Side-chain edits at a nanobody interface

The target is the Phage-Barnase-EndoU-ColicinE5/D-RelE like nuclease 2 domain-containing protein from Chloroflexota.

Target sequence: MVLNEGDGPRRFVDERGNEVRLSDERLRHILRRHPEMAFQAHRFAETLAEPDAIAPSRSRPAVRLYYRLYPDLRGRNRYVCIVVKQERGYSFILTAYLDRRIKEE

Starting nanobody, numbered sequentially along the chain: EVQVVESGGGLVQPGGSLRLSCAASGFTVSFSRIFVGWYRQAPGNQHERVAIINTGGGAFYPDSVKGRFTISRDNAKNTGYLQMNSLKSEDTAVYYCATIDTYRAVNLEYYWGQGTQVTVSS

Computed backbone of the complex, before any changes:
């Protein structure tokens, strides 16, 4: 599934009920840098609401990485990872990609 | 059509307890994919969230009620609950249940009940 401009900015909730947003600019960035995500965009809501793990960013304290395993994905990269920057009021998605493992602390 | 109905409010003395129920129906998805939140609003104030429970059973509270309120869910009955203990006069408010459909890939959808009055008074 390919997301496009007609869908507008997306609003999700994370596992704590905090609003997380994905702008059109960030979605274009994700699709340019991680074209495999074009077929995984429907999984943003599920990964944020029902993550298997949430890891901190070692380099950016306001950033969290949300991971969910999708066993039906082919190959070694079967985790969806969504990178979220926490802000006042709401958080926003910086990027997303497929990964083979959850980052360790 | 999604309907959300709160019940269990009433008059109680300080230090007392109440259990609120939130009955939901009409979702096109399983209730197990729905977050349940409890909000309250006293006259003249904006509403505040006092509890939320996610699909995995994780529960979160603000400091004002932490340790006194407990949210839970029964997915077989499409029902959420709020156990309120050690009630204080400042807990007096209309309590609303909100259900959040997290299944949608695009737009967040909240469904609210009509509210149930909780009054804590001697």
């Amino acid at each position: 599934m390919v997301l496009n401009e007609g869908d507008g900015p997306r609003r999700f909730v994370d596992e704590r009920g905090n609003e997380v947003r994905l702008s059109d600019e960030r979605l274009r960035h994700i699709l340019r840098r991680h074209p495999e995500m074009a077929f995984q965009a429907h999984r943003f809501a599920e990964t944020l609401a029902e993550p298997d793990a949430i890891a901190p960013s070692r380099s950016r304290p306001a950033v969290r990485l949300y991971y969910r395993l999708y066993p039906d994905l082919r190959g070694r990269n079967r985790y969806v990872c969504i990178v979220v920057k926490q802000e006042r009021g709401y958080s926003f998605i910086l990027t997303a990609y497929l990964d083979r493992r959850i980052k360790e602390e | 059509e999604v309907q959300v109905v709160e019940s269990g409010g009433g008059l109680v003395q300080p230090g007392g307890s109440l259990r609120l129920s939130c009955a939901a129906s009409g979702f096109t998805v399983s209730f197990s994919r729905i977050f349940v939140g409890w909000y309250r609003q006293a006259p003249g104030n904006q509403h505040e969230r006092v509890a939320i429970i996610n699909t995995g059973g994780g529960a979160f509270y603000p400091d004002s009620v932490k340790g006194r309120f407990t949210i839970s869910r029964d997915n077989a009955k499409n029902t959420g609950y709020l156990q309120m203990n050690s009630l204080k006069s400042e807990d007096t408010a209309v309590y609303y249940c909100a259900t959040i459909d997290t299944y949608r890939a695009v737009n967040l959808e909240y469904y609210w009940g009509q509210g149930t009055q909780v009054t804590v008074s001697s």

All structures and changes in binding described here are computed predictions, and none has been checked by measurement.

1. Problem: What happens when the binder's isoleucine 52, in CDR2, is changed to glutamine? Solution: The variant ranks far worse, and the starting design remains the current lead. Ile52 only grazes target Arg16 and Gly17, yet with Gln52 the binder cannot be placed reliably. Such light contact does not explain so large a drop, though the branched, nonpolar isoleucine may support neighbouring binder side chains.

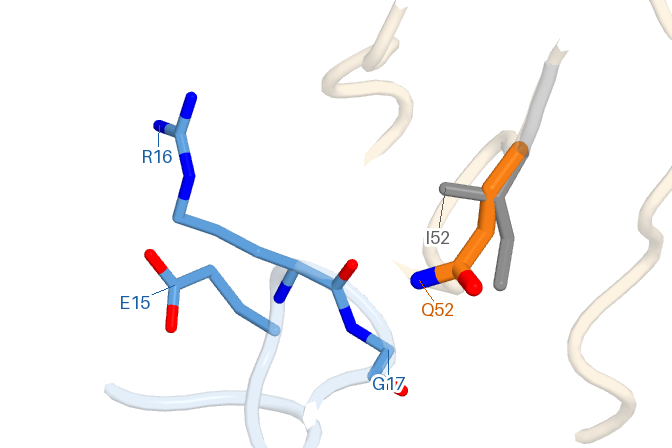
Isoleucine 52 to glutamine, overlaid on the earlier pose, with the old side chain gray, the new one orange, and target Glu15, Arg16 and Gly17 blue. Each close-up shows one of several predicted models, with close polar atoms joined by dashes; some don't hold up in repeat predictions, and the text doesn't count them.

2. Problem: How does the binder respond to phenylalanine 35 to leucine, in CDR1? Solution: Predicted affinity falls sharply, and the edit is dropped. The Phe35 ring lies against target Val13, Asp14, Glu15, Gly17 and Ala49, spanning strand, loop and helix. The leucine variant has no dependable bound structure. Leucine is also hydrophobic, so the ring's broad, flat shape is probably what this patch needs.

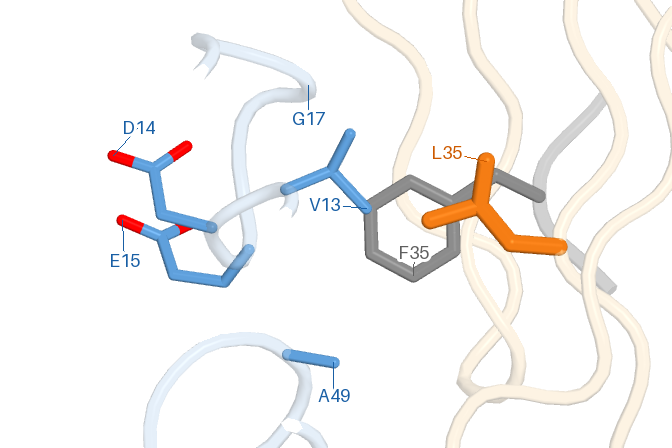
Phenylalanine 35 to leucine, with target Val13, Asp14, Glu15, Gly17 and Ala49.

3. Problem: What follows from asparagine 54 to tyrosine, in the binder's CDR2? Solution: This is expected to be a much weaker binder, so the current lead stands. Asn54 hydrogen-bonds to the backbone of target Glu15, whereas Tyr54 leaves the binding arrangement uncertain. A short amide suits a close approach to a loop backbone, and a long aromatic side chain may not fit the same gap.

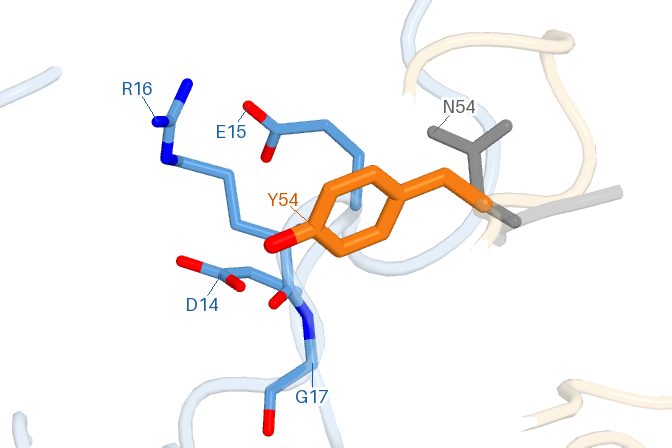
Asparagine 54 to tyrosine, overlaid on the earlier pose beside target Asp14 through Gly17.

4. Problem: How does the binder fare with isoleucine 52 to serine? Solution: It ranks far below the current lead and is set aside. Isoleucine's slight contact with target Arg16 and Gly17 gives way to a complex that cannot be modelled with confidence. Polar replacements of two different sizes have now fared badly, which suggests that isoleucine's nonpolar shape matters.

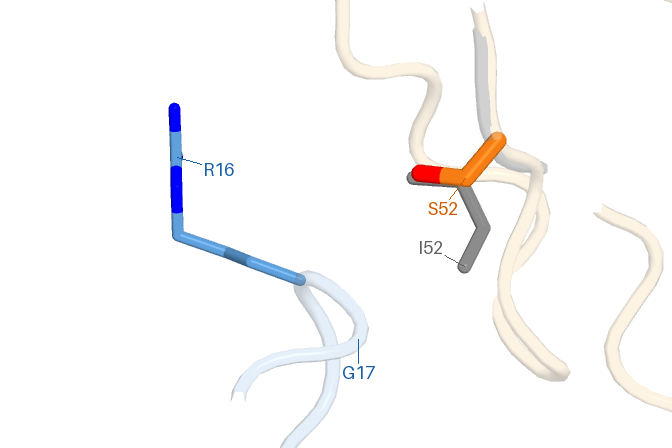
Isoleucine 52 to serine, overlaid on the earlier pose beside target Arg16 and Gly17.

5. Problem: What is the effect of threonine 102 to proline, in the binder's CDR3? Solution: The edit is predicted to boost binding, and this variant becomes the current lead. Thr102 rests against target Val13 and Ala49, while Pro102 keeps only Ala49. Next door, binder Tyr103 gains packing against target Glu46 and a hydrogen bond to Glu50, although binder Arg33 loses its salt bridge to Glu46. Proline restricts the backbone and may thereby turn Tyr103 toward the target.

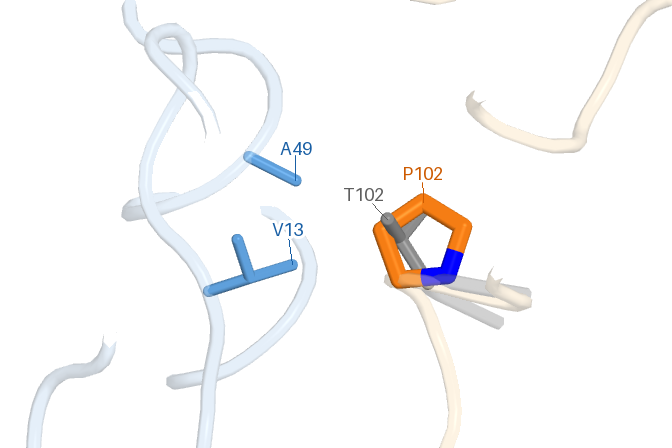
Threonine 102 to proline, with target Val13 and Ala49.

6. Problem: This round pairs arginine 104 to glycine with leucine 108 to proline, both in the binder's CDR3. What results? Solution: Predicted affinity rises, and both edits join Pro102 in the current lead. Arg104 only brushes target Phe12 and Ala45, and Gly104 makes no lasting contact. Pro108 keeps leucine's packing on target Arg11, Phe12 and Val13 but loses a backbone hydrogen bond with Arg11. Elsewhere, binder Arg33 gains salt bridges to target Glu46 and Glu50, binder Thr55 settles against Glu50, and binder Phe35 loses its packing on Val13. The loop may adopt a more suitable shape, but neither edit can be credited alone.

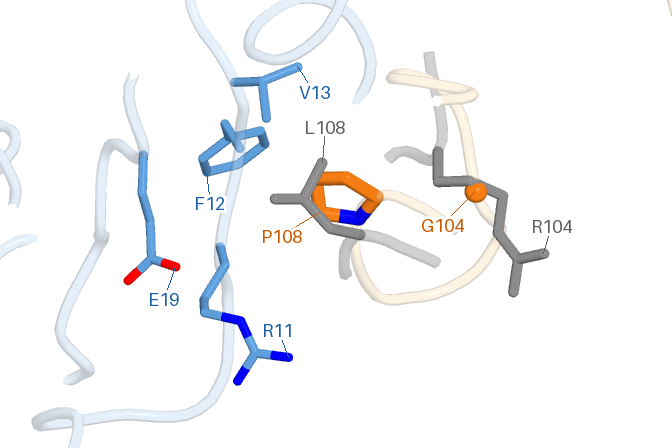
Arginine 104 to glycine and leucine 108 to proline, with target Arg11, Phe12, Val13 and Glu19.

7. Problem: Where does tyrosine 103 to glycine, in CDR3, leave the binder? Solution: It ranks worse, so tyrosine stays. Tyr103 covers Ala45, Glu46 and Ala49 on the target helix and hydrogen-bonds to Glu50, while Gly103 scarcely reaches Ala45. Binder Arg49 also loses packing on target Gly17, and binder Thr55 its hydrogen bond to Glu50. Removing both ring and hydroxyl probably loosens the hold on this helix.

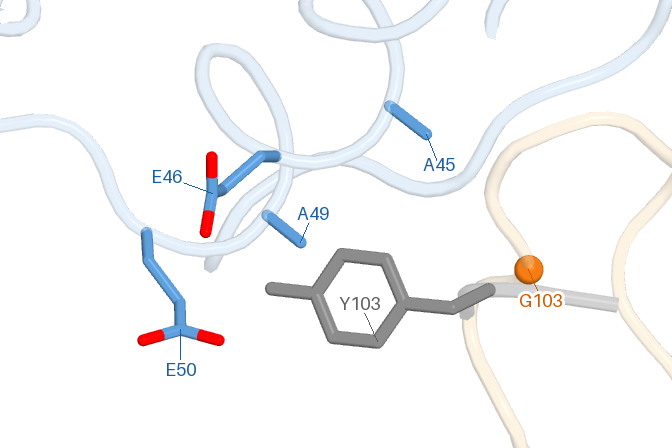
Tyrosine 103 to glycine, with target Ala45, Glu46, Ala49 and Glu50.

8. Problem: What if the binder takes both arginine 33 to lysine, in CDR1, and phenylalanine 60 to tryptophan, in CDR2? Solution: The pair is predicted to diminish binding, and neither edit is kept. Arg33 forms salt bridges with target Glu46 and Glu50, but Lys33 finds no stable partner despite its like charge. Trp60 lies against target Arg16, as Phe60 does. Target Gly17 gains packing from binder Ile52 and loses it from Phe35, and binder Arg49 loses a hydrogen bond to target Asn18. The missing bridges may contribute, but the edits cannot be separated.

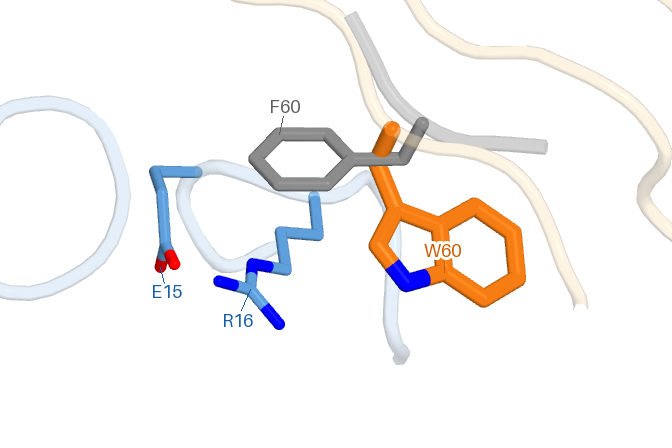
Phenylalanine 60 to tryptophan, with target Glu15 and Arg16.

9. Problem: What does threonine 55 to lysine do in the binder's CDR2? Solution: The variant ranks about the same, and the current lead is retained. Both side chains pack against target Glu50, with lysine replacing a hydrogen bond by a salt bridge. However, binder Arg33 loses its bridges to target Glu46 and Glu50, while binder Phe35 trades target Gly17 for Val13. The two positive side chains may compete for one acidic patch, leaving no net gain.

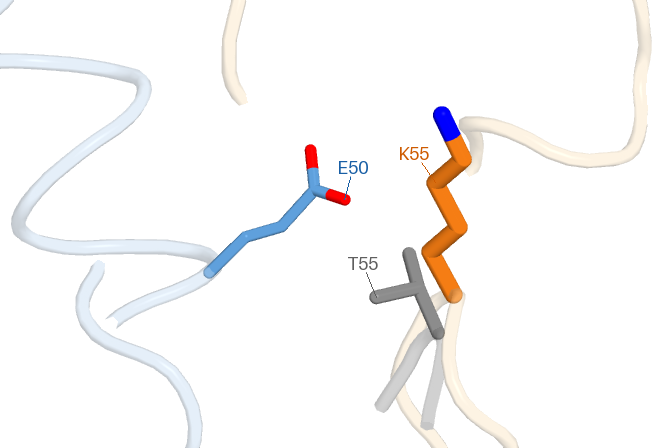
Threonine 55 to lysine, with target Glu50.

10. Problem: How does tyrosine 110 to tryptophan, in CDR3, affect the binder? Solution: Predicted affinity falls, and Tyr110 stays. Tyrosine skims target Val13, and tryptophan skims Gly17 instead. Binder Phe35, Phe60 and Tyr103 gain packing on target Val13, Glu15 and Glu50, respectively, but binder Arg33 loses its bridge to target Glu46 and binder Thr55 its packing on Glu50. These mixed changes offer no clear explanation.

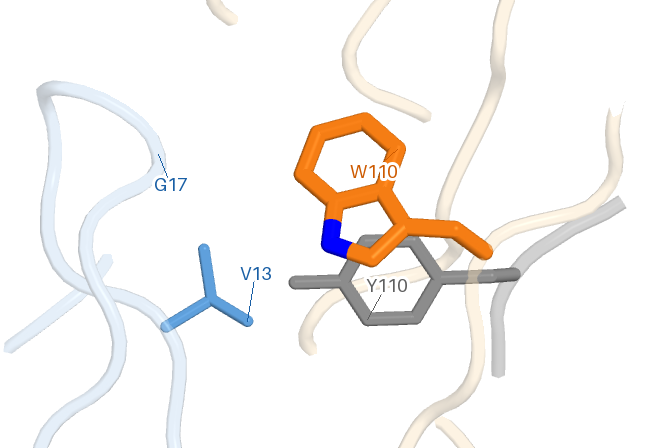
Tyrosine 110 to tryptophan, with target Val13 and Gly17.

11. Problem: What comes of isoleucine 100 to tryptophan, in the binder's CDR3? Solution: The variant ranks far worse and is discarded. Ile100 sits against target Val13, a pairing of compact hydrophobic side chains. With Trp100 no trustworthy pose emerges, perhaps because the bulky indole crowds the target strand.

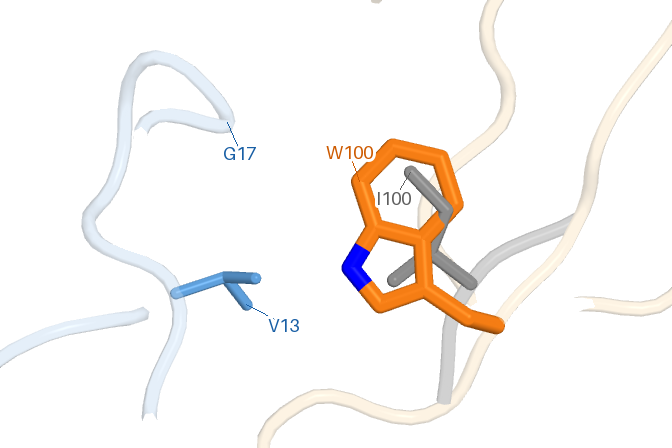
Isoleucine 100 to tryptophan, overlaid on the earlier pose beside target Val13 and Gly17.

12. Problem: How does the binder respond to asparagine 107 to glycine, in CDR3? Solution: It is expected to be a stronger binder and becomes the current lead. Asn107 packs against target Arg11 and hydrogen-bonds to its backbone, whereas Gly107 hardly meets it. Meanwhile, binder Pro102 gains packing on target Val13. Glycine's backbone freedom beside Pro108 may let the loop settle in a way that outweighs the lost bond.

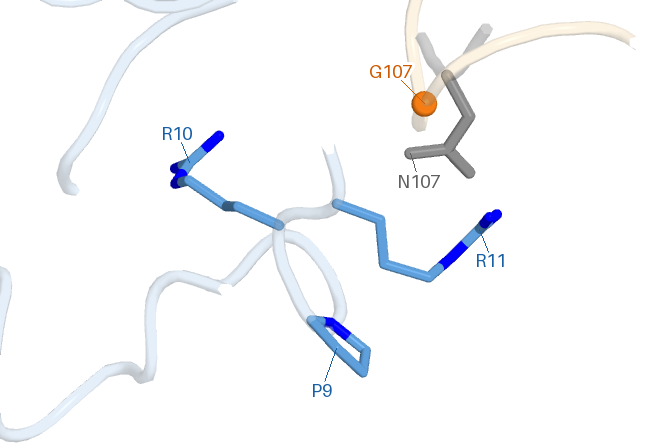
Asparagine 107 to glycine, with target Pro9, Arg10 and Arg11.

13. Problem: What follows from valine 106 to leucine, in the binder's CDR3? Solution: Predicted affinity holds about level, and the edit is not carried forward. Either side chain makes only glancing contact with target Pro9 and Arg11, so the extra carbon apparently finds little surface to bury.

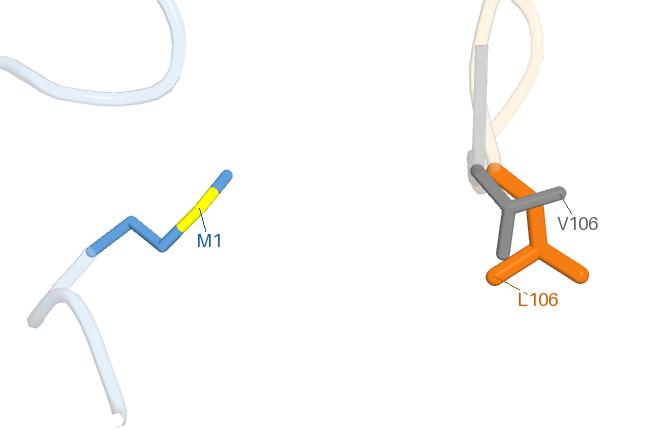
Valine 106 to leucine, with target Met1.

14. Problem: How does the binder fare with alanine 105 to valine, also in CDR3? Solution: The ranking is essentially unchanged, so alanine stays. Ala105 has no persistent target contact, and Val105 only brushes target Pro9. This position seems too peripheral for a little added bulk to matter.

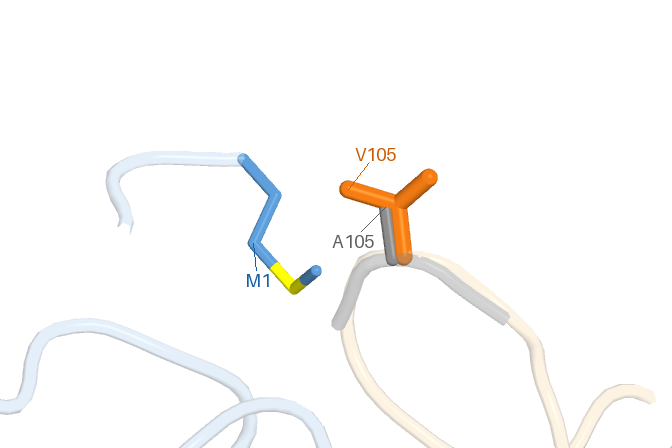
Alanine 105 to valine, with target Met1.

15. Problem: What is the effect of proline 108 to glutamate, in the binder's CDR3? Solution: The edit is predicted to diminish binding greatly and is rejected. Pro108 lies along target Arg11, Phe12 and Val13, while Glu108 holds no steady contact, even with the positive Arg11. Binder Arg33 also loses its bridge to target Glu46, and binder Phe35 and Arg49 lose packing on target Asp14 and Gly17, respectively. Since leucine and proline both pack here, the site probably needs a nonpolar side chain.

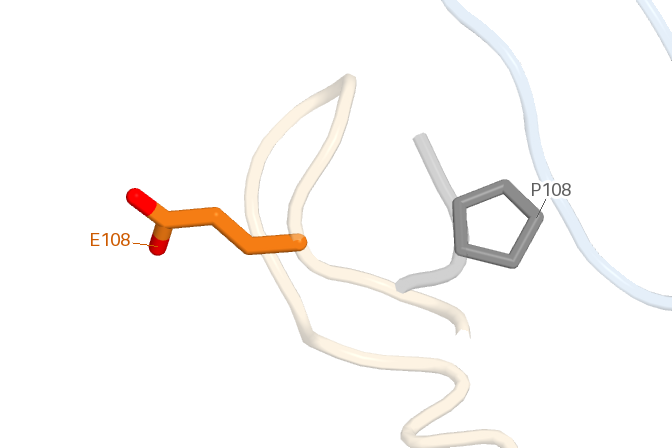
Proline 108 to glutamate, with the old binder overlaid on the new pose and no target residue near enough to draw.

16. Problem: This round combines isoleucine 52 to phenylalanine with phenylalanine 60 to arginine, both in the binder's CDR2. What results? Solution: Predicted affinity falls steeply, and the current lead stands. Ile52 lightly touches target Arg16 and Gly17, and Phe60 rests on target Glu15 and Arg16, but the variant cannot be positioned reliably. Crowding at position 52 or repulsion between binder Arg60 and target Arg16 could be responsible, and this round cannot distinguish them.

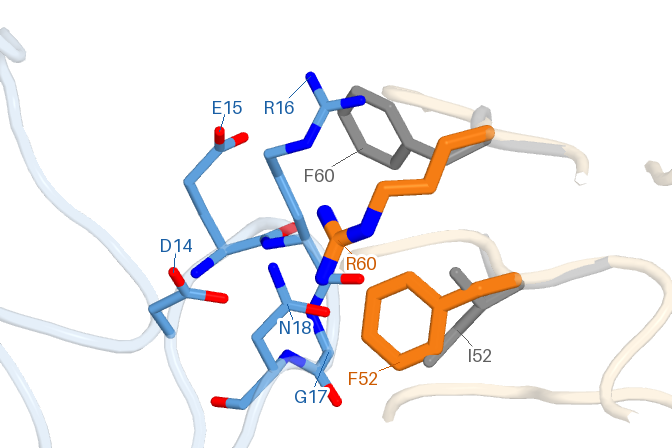
Isoleucine 52 to phenylalanine and phenylalanine 60 to arginine, overlaid on the earlier pose beside target Asp14 through Asn18.

The best design is the one from round 12, carrying threonine 102 to proline, arginine 104 to glycine, asparagine 107 to glycine and leucine 108 to proline. It ranks far better than the start, and its interface is predicted with confidence.

Its sequence: EVQVVESGGGLVQPGGSLRLSCAASGFTVSFSRIFVGWYRQAPGNQHERVAIINTGGGAFYPDSVKGRFTISRDNAKNTGYLQMNSLKSEDTAVYYCATIDPYGAVGPEYYWGQGTQVTVSS

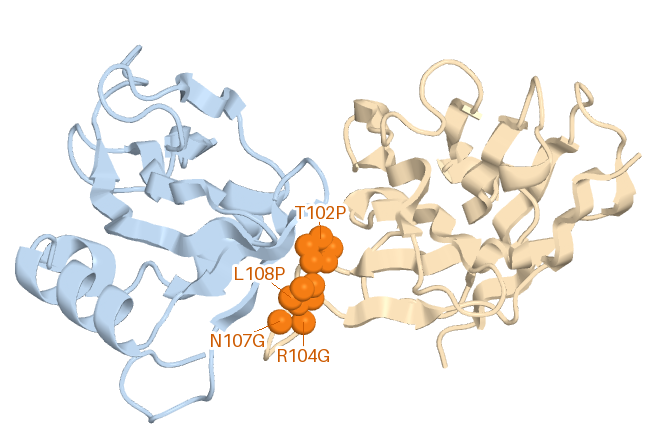
The whole final complex, with the target pale blue, the binder pale orange and the side chains that differ from the start as orange spheres.

Along the target's strands and loop from Arg11 to Asn18, the predictions favor closely fitted nonpolar side chains on the binder: an aromatic ring at 35, isoleucine at 52 and 100, and a nonpolar residue such as proline at 108. Binder Phe60 covers target Glu15 and Arg16, while the binder's short Asn54 and framework Arg49 supply hydrogen bonds to the target backbone.

At the target helix and neighbouring Glu50, the predictions favor binder Pro102 and Tyr103, whose ring packs while its hydroxyl can hydrogen-bond. Binder Arg33 and Thr55 complement the acidic residues there, although the Arg33 salt bridges do not track the ranking by themselves. The favored CDR3 combines prolines with glycines, which suggests that loop shape matters alongside direct contact.

The predictions argue against polar residues at binder position 52, large rings at 54 or 100, tryptophan at 110, glutamate at 108, and removing the ring at 35 or 103. Lysine at 55 and slightly larger hydrophobic side chains at 105 or 106 bring no expected benefit.